Client: The target is the intracellular proteinase inhibitor BsuPI domain-containing protein from Bacillaceae: MGLEAKLTYSESGPDSVMLHFVVENNSDASEMVTFRSGQRYDYILYRDGVRIEQFSEGKMFTMIYEEIMVEPGQELSFDIPLKDLQPGRHKVIVWLADSAWPGVRDRLEFDI

The starting antibody Fv is: VH: EVTLKESGPALVKPTQTLTLTCTFSGFSLSTGGMGVGWIRQPPGKALEWLANILWYDQKWYNPSLKNRLTISKDTSKNQVVLTMTNMDPVDTATYYCARLDNPTITVWGQGTMVTVSS VL: DIQMTQSPSSLSASVGDRVTITCLASEDISKLLAWYQQKPGKAPKLLIYAASNLQSGVPSRFSGSGSGTDYTLTISSLQPEDFATYYCQQYYYYPLTFGGGTKVEIK

Computed backbone of the complex, before any changes:
């Protein structure tokens, strides 16, 4: 597996965070990412063990095809806002919207 | 080479239904990746997207207006038709049709001004 | 829905000036953004797609940049024919939305 995910976050307000989802090519070979719509990533958010939302639900992404060659040491970076969060222990799981890379995912937990 | 032209009434009374026709040339709506969209612009104001229709008959509507909008195509005539019900003076605008190289708007028609008043 | 906020709403500039227009999206749009130029009484014209790609036939003095939520259109040396209103537009997911526009006027 040439692509690896790293998920971090920063606080962007009292009930909001910004997720930083980074996909890096840690191999010696170029790796292809294929997007079959405008969607770049997906996530599932939980609060206190209860499923709150999935990013892609209810979104009608545009029908754009794009192939991106990720060279060794290069990254794809996505800033993902989570807003209007209720108090509690949150868990978020984020993955790349390319089904050829099912292992390109990460998770984290944070409190609001 | 690619052209689009809007046609329809310049004046519509409140509550009436507006029907606009986009006649285009230089491309076929049966070509993969192609579409036609409608956008409006009230005098002196910003652009507002209304609807898209794609080459395989997929349709998308602005949800703030979707109960009022219907889009259809006739590929044999190179035409797309937009119908908008229950017109109101706030709907006064220039209406554009445009070619989509899905989903990017690549060529715009000249627009047609539609005034809604009693 | 994704809201697009353009700034400034208007500006005055001289021929030869460098002009910068900003577009902020209410959420990440992953560079799926277009810029349009509209002259008075005319239909808009596509300048830039995918945040940074020049449409065929557009002068190289136009450039686009940005990622995530923050995007910029730059005109490196303003020409007389560049006095117009400029709109950004996201095409990440429906509904498609435009910025409020930036009017560029001659000083």
């Amino acid at each position: 597996m040439g692509l690896e995910a790293k998920l971090t976050y920063s606080e962007s307000g009292p009930d909001s965070v910004m997720l930083h989802f980074v996909v890096e090519n840690n191999s010696d070979a170029s790796e292809m990412v294929t997007f079959r719509s405008g969607q770049r990533y997906d996530y599932i958010l939980y609060r206190d063990g209860v499923r709150i939302e999935q990013f892609s639900e209810g979104k009608m992404f545009t029908m754009i095809y794009e192939e991106i060659m990720v060279e060794p040491g290069q990254e794809l970076s996505f800033d993902i806002p989570l807003k209007d969060l209720q108090p509690g222990r949150h868990k978020v799981i984020v993955w790349l919207a390319d089904s050829a890379w099912p292992g390109v995912r990460d998770r984290l937990e944070f409190d609001i | 080479e690619v052209t689009l032209k809007e046609s329809g009434p310049a004046l519509v009374k409140p509550t009436q239904t507006l029907t606009l026709t986009c006649t285009f040339s230089g491309f076929s709506l049966s070509t993969g990746g192609m579409g036609v969209g409608w956008i409006r612009q009230p005098p002196g104001k910003a652009l507002e997207w209304l609807a898209n229709i794609l080459w395989y008959d997929q349709k998308w509507y602005n949800p703030s207006l979707k109960n009022r909008l219907t889009i259809s195509k006739d590929t044999s005539k190179n035409q797309v038709v937009l119908t908008m019900t229950n017109m109101d003076p706030v709907d006064t605008a220039t209406y554009y049709c445009a070619r989509l190289d899905n989903p990017t708007i690549t060529v715009w028609g000249q627009g047609t001004m539609v005034t809604v008043s009693s | 829905d994704i809201q697009m906020t353009q700034s400034p709403s208007s500006l005055s500039a001289s021929v030869g000036d460098r002009v910068t227009i900003t577009c902020l999206a209410s959420e990440d749009i992953s560079k799926l953004l277009a810029w349009y130029q509209q002259k008075p009484g005319k239909a808009p014209k596509l300048l830039i797609y995918a945040a940074s790609n020049l449409q065929s036939g557009v002068p190289s003095r136009f450039s686009g940049s940005g990622s995530g939520t923050d995007y910029t259109l730059t005109i490196s040396s303003l020409q007389p024919e560049d006095f117009a209103t400029y709109y950004c537009q996201q095409y990440y997911y429906y509904p498609l939305t435009f910025g409020g526009g930036t009017k560029v006027e001659i000083k």

Consultant: All structures and outcomes here are computed predictions rather than measurements, and real binding may differ.

Client: Numbering each chain sequentially, what does heavy W60R in CDR-H2 do?

Consultant: Computed binding goes down sharply. The tryptophan rests against target M60, while the arginine variant has no reliable pose. A charged group is probably a poor partner for that greasy methionine. The starting design remains the parent, the best so far.

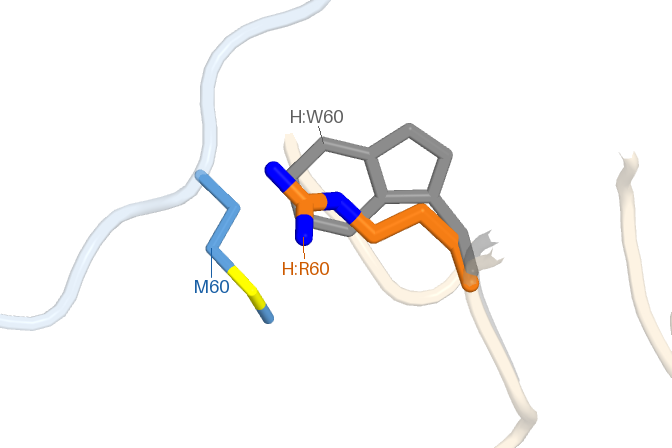
Heavy W60R is overlaid on the parent's pose near target M60, with the old side chain gray, the new one orange and the target blue. Here and below, any dashes link polar atoms that lie close in one sampled model; the text follows the consensus of the predictions, so the two can differ.

Client: And heavy N102L, in CDR-H3?

Consultant: That swap is predicted to be harmful. The asparagine hydrogen-bonds to the backbone of target M63, which a leucine side chain cannot do. Losing that bond is a plausible cause, though the variant's placement is uncertain.

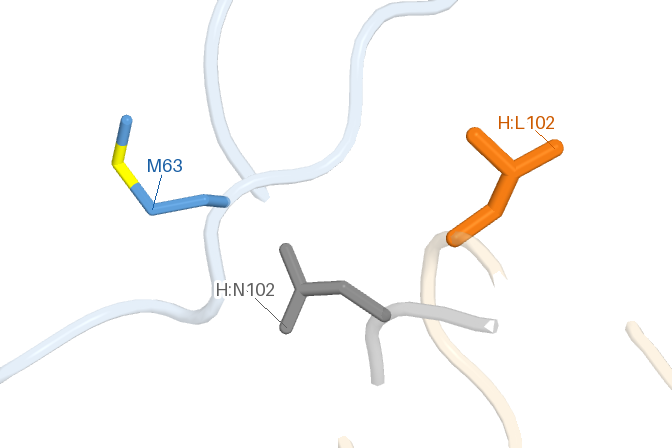
Heavy N102L is overlaid on the parent's pose beside target M63.

Client: What about light Y93F, in CDR-L3?

Consultant: Computed binding drops a long way. The tyrosine lies against target K59 and F61, and phenylalanine removes only its hydroxyl, yet no dependable pose results. A polar tip may matter here, but the contacts don't show why.

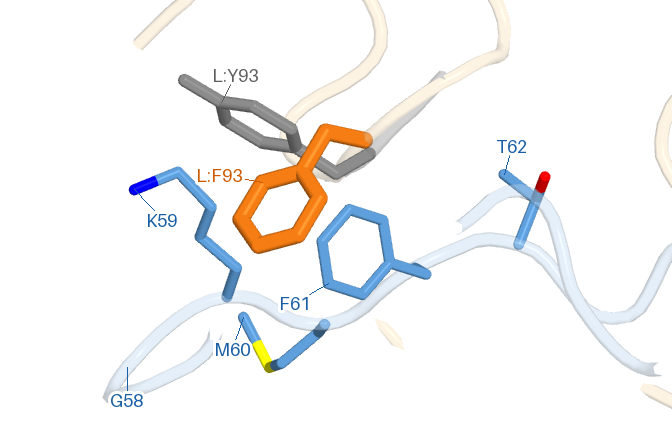
Light Y93F is overlaid on the parent's pose with target G58, K59, M60, F61 and T62.

Client: How does light S30D, in CDR-L1, fare?

Consultant: It lowers computed binding, so the parent stays. The serine only grazes target R40, Y41 and F78. Aspartate might seem a natural partner for that arginine, but there is no trustworthy pose to support a salt bridge.

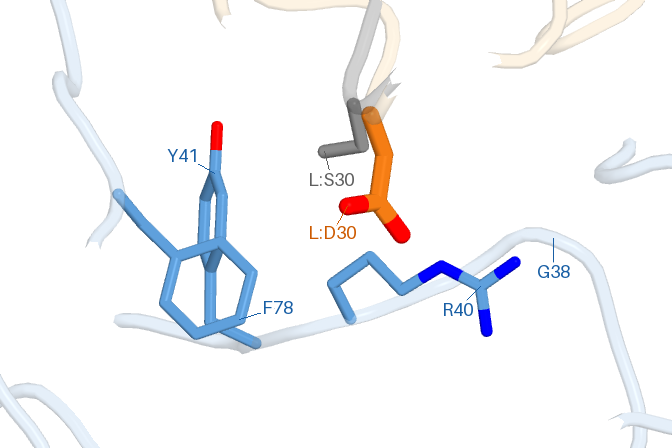
Light S30D is overlaid on the parent's pose among target G38, R40, Y41 and F78.

Client: What happens with heavy Y56N, in CDR-H2?

Consultant: Computed binding goes up, and this becomes the parent. Old and new residues both just brush target M63, but heavy Q58 and W60 now pack against that methionine. Removing the bulky ring may let its neighbors settle closer.

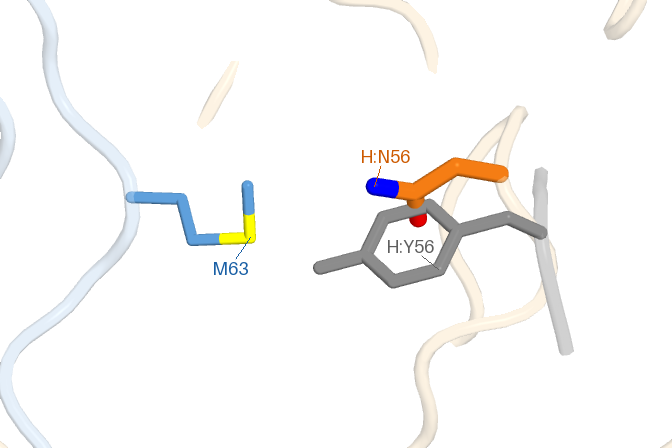
Heavy Y56N is shown beside target M63.

Client: On that parent, what does heavy N102D do?

Consultant: It is predicted to be very harmful. The asparagine touches target M63 and hydrogen-bonds to its backbone, whereas the variant cannot be placed reliably. Aspartate has nearly the same shape, so the added charge or the missing hydrogen-bond donor is the likely problem.

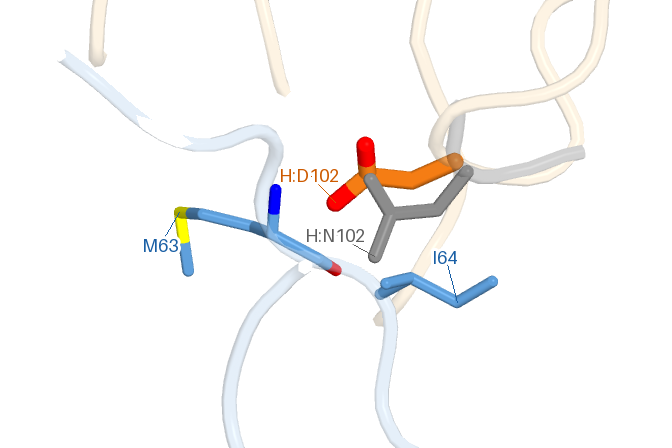
Heavy N102D is overlaid on the parent's pose near target M63 and I64.

Client: How does the round with light Y93Q go?

Consultant: The swap is predicted to be harmless, with no clear gain, so the parent keeps tyrosine. Glutamine still lies against target K59 and F61. Light E27 gains a salt bridge to target K59, while light S26 loses its backbone hydrogen bond to target K83 and light S30 loses its packing against target R40. Set beside phenylalanine, this suggests that a neutral polar end matters more than a ring.

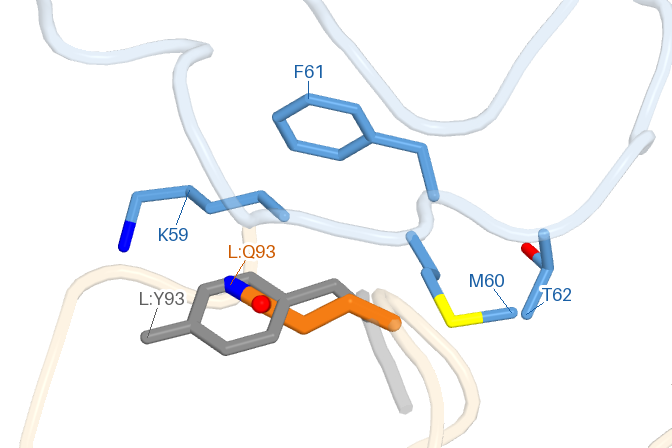
Light Y93Q is shown with target K59, M60, F61 and T62.

Client: And light L96Q, also in CDR-L3?

Consultant: Computed binding falls steeply. The leucine makes only glancing contact with target T62, and the variant has no convincing pose, so the contacts don't explain the loss. This position often sits between the heavy and light domains, where a polar group could unsettle the loops.

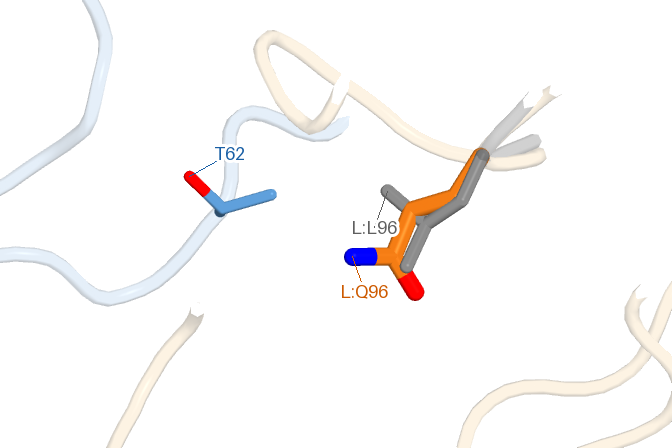
Light L96Q is shown near target T62.

Client: What does light Y94I do in that loop?

Consultant: The prediction is that it is harmful. Isoleucine keeps both the backbone-to-backbone hydrogen bond and the packing with target M60, but loses the tyrosine's contact with target T62. The shorter, branched side chain apparently cannot span both residues.

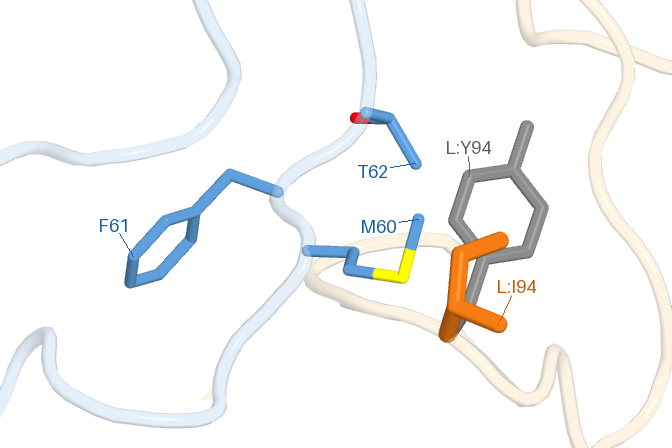
Light Y94I is shown with target M60, F61 and T62.

Client: What about light S30R?

Consultant: Down goes computed binding, by a wide margin. In this parent the serine sits against target R40, so another arginine could bring crowding and repulsion, though its pose is unresolved. Since aspartate also lost ground, a small neutral residue seems to suit this spot.

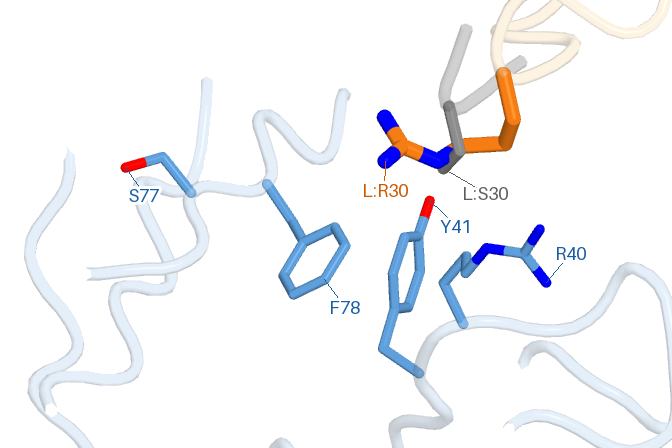
Light S30R is shown among target R40, Y41, S77 and F78.

Client: And light Y94N?

Consultant: This one is predicted to be strongly harmful. The tyrosine covers target M60 and T62, and with asparagine no reliable arrangement emerges. Isoleucine cost less, which suggests that hydrophobic surface is needed alongside the backbone bond.

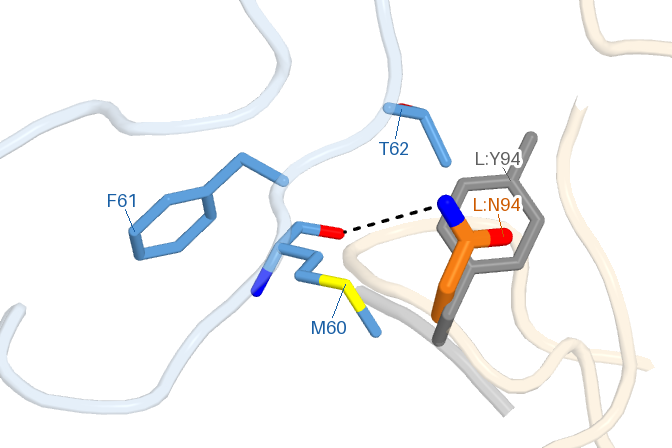
Light Y94N is shown beside target M60, F61 and T62.

Client: How does light D28H, in CDR-L1, come out?

Consultant: There is a large fall in computed binding. The aspartate nestles against target Y41, on a strand, and hydrogen-bonds to it. Histidine is bulkier and lacks the negative charge, so it may not reproduce that bond, but its pose is too uncertain to tell.

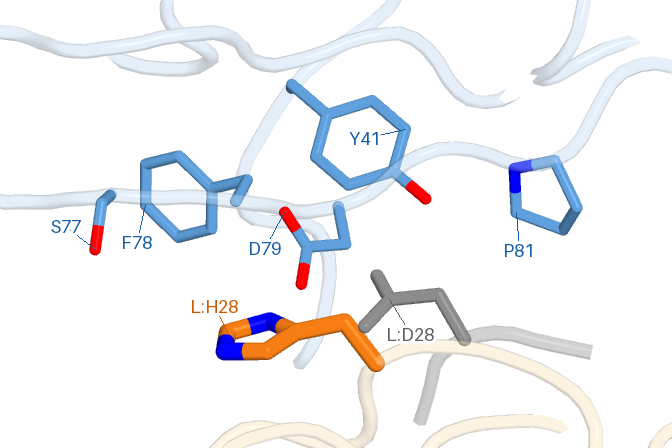
Light D28H is shown with target Y41, S77, F78, D79 and P81.

Client: What is the outcome for light Y93K?

Consultant: It is expected to be very harmful. The tyrosine's contacts with target K59 and F61 give way to an uncertain pose. Lysine would put a positive charge beside the target's own lysine, so the result fits a preference for polar but uncharged residues here.

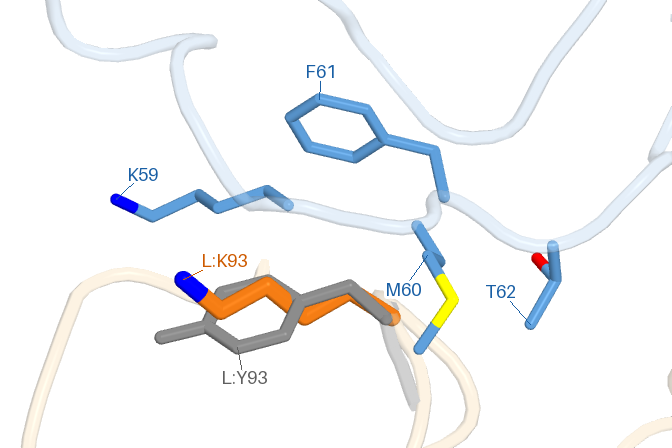
Light Y93K is overlaid on the parent's pose with target K59, M60, F61 and T62.

Client: And light E27T, in CDR-L1?

Consultant: Computed binding goes down heavily. The glutamate only skims target K59 and P81, and the variant lacks a dependable pose, so direct contact explains little. Attraction to that lysine may contribute, as the salt bridge in the light Y93Q round hints.

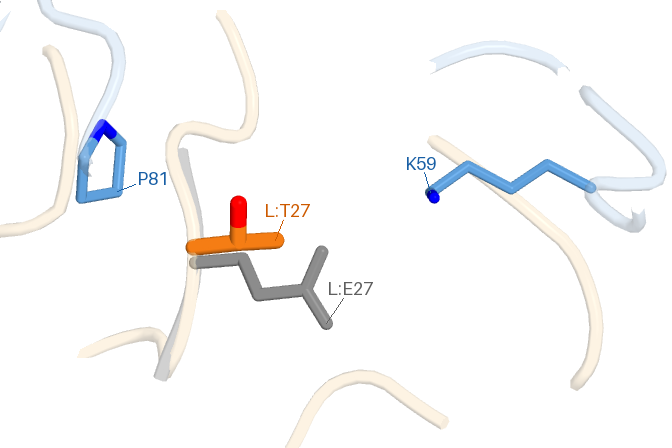
Light E27T is overlaid on the parent's pose near target K59 and P81.

Client: What does heavy W60P do?

Consultant: It is predicted to be helpful, and joins heavy Y56N in the parent. The tryptophan touches target M60 and M63. Proline keeps the first contact, while heavy W55 picks up the second. A compact nonpolar ring seems sufficient, and may reshape the loop or make room for its neighbors.

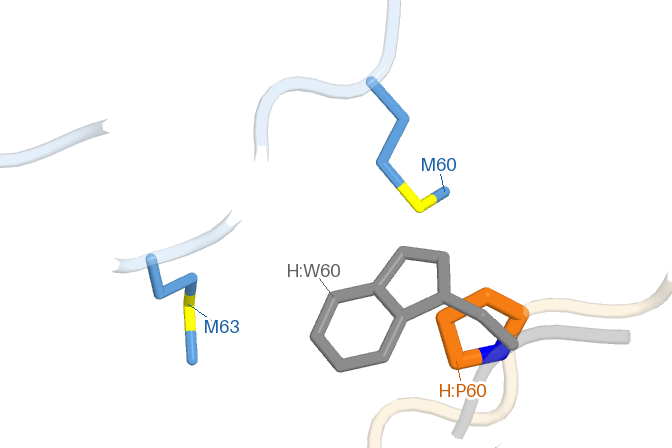
Heavy W60P is shown with target M60 and M63.

Client: How about light Y91L+Y93D, both in CDR-L3?

Consultant: Together they send computed binding far down, and neither is kept. In the parent, the backbone of light Y91 hydrogen-bonds to target T62, and light Y93 lies against target K59 and F61. The variant has no credible pose. Losing two rings while adding a charge may disturb the loop, but neither swap can be blamed alone.

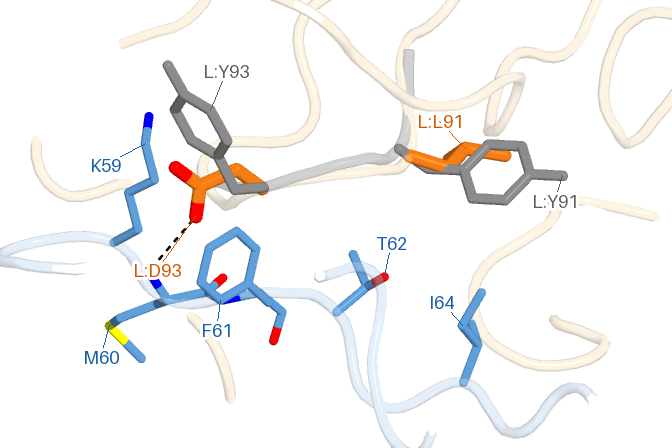
Light Y91L+Y93D is shown with target K59, M60, F61, T62 and I64.

Client: And heavy N102Q+P103S, both in CDR-H3?

Consultant: Computed binding rises, so the pair enters the parent. Before, heavy N102 hydrogen-bonds to the backbone of target M63, and heavy P103 touches target T62 and I64. Now heavy Q102 reaches the backbone of target Y65, while heavy S103 takes over the bond to target M63 and stays against target T62. The proline's contact with target I64 goes, as does that of heavy Q58 with target M63. Bonding to more of the target's backbone probably outweighs those losses, though the credit belongs to the pair.

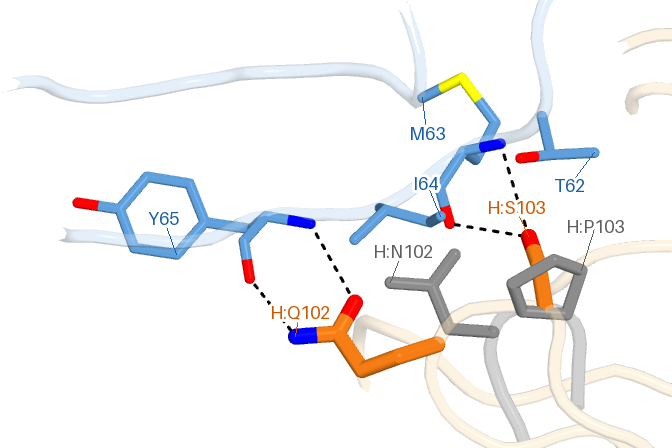
Heavy N102Q+P103S is shown with target T62, M63, I64 and Y65.

Client: What happens with heavy P60Y?

Consultant: That is predicted to be harmful, so proline stays. Both residues rest on target M60, and the contacts don't explain the difference. Proline outperforming both tryptophan and tyrosine suggests that compactness or loop shape counts for more than aromatic surface.

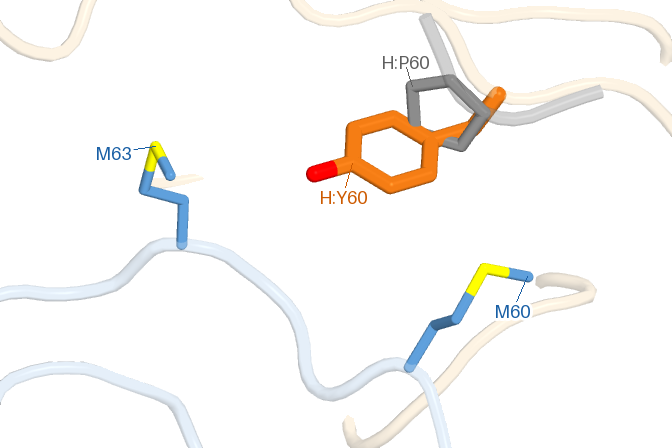
Heavy P60Y is shown near target M60 and M63.

Client: Which design is best overall?

Consultant: The one carrying heavy Y56N+W60P+N102Q+P103S, with the light chain unchanged. Its computed binding is far above the start's, and its interface is predicted with confidence. Its sequence is: VH: EVTLKESGPALVKPTQTLTLTCTFSGFSLSTGGMGVGWIRQPPGKALEWLANILWNDQKPYNPSLKNRLTISKDTSKNQVVLTMTNMDPVDTATYYCARLDQSTITVWGQGTMVTVSS VL: DIQMTQSPSSLSASVGDRVTITCLASEDISKLLAWYQQKPGKAPKLLIYAASNLQSGVPSRFSGSGSGTDYTLTISSLQPEDFATYYCQQYYYYPLTFGGGTKVEIK

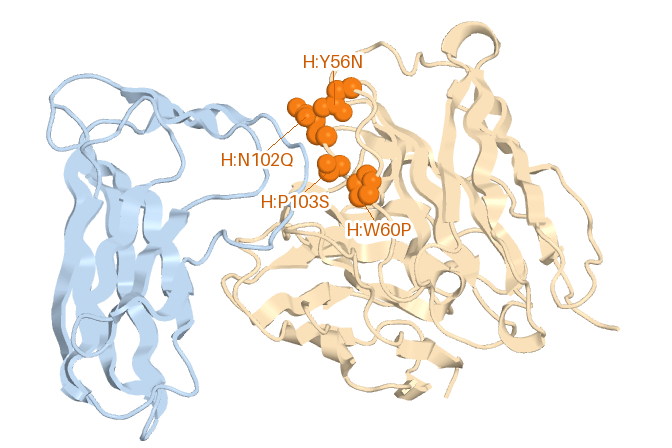
The whole final complex is shown with the target pale blue, the binder pale orange and the side chains that differ from the start as orange spheres.

Client: So what does this target want from a binder?

Consultant: The predictions favor gripping the target loop from K59 to Y65 through hydrogen bonds to its backbone and packing around its hydrophobic side chains. Light Y91 and Y92 bond to target T62, and light Y94 to target M60, all through their own backbones. Light Y92 also covers target G38, F55 and F61, and light L32 meets target G38 and I64. Light 94 does best with a large aromatic residue, light 93 with neutral, polar-tipped tyrosine or glutamine, and light 96 with nonpolar leucine. In CDR-L1, the favored residues are acidic light E27 near target K59, acidic light D28 at target Y41, and small light S30 beside target R40.

On the heavy chain, the predictions favor compact proline at 60 against target M60 and the smaller asparagine at 56, with heavy L54 and W55 covering target M63. Heavy Q102 and S103 together supply neutral hydrogen-bonding groups for the target's backbone. The predictions argue against arginine at heavy 60, leucine or aspartate at heavy 102, either charge at light 30, phenylalanine or lysine at light 93, and shrinking light 94.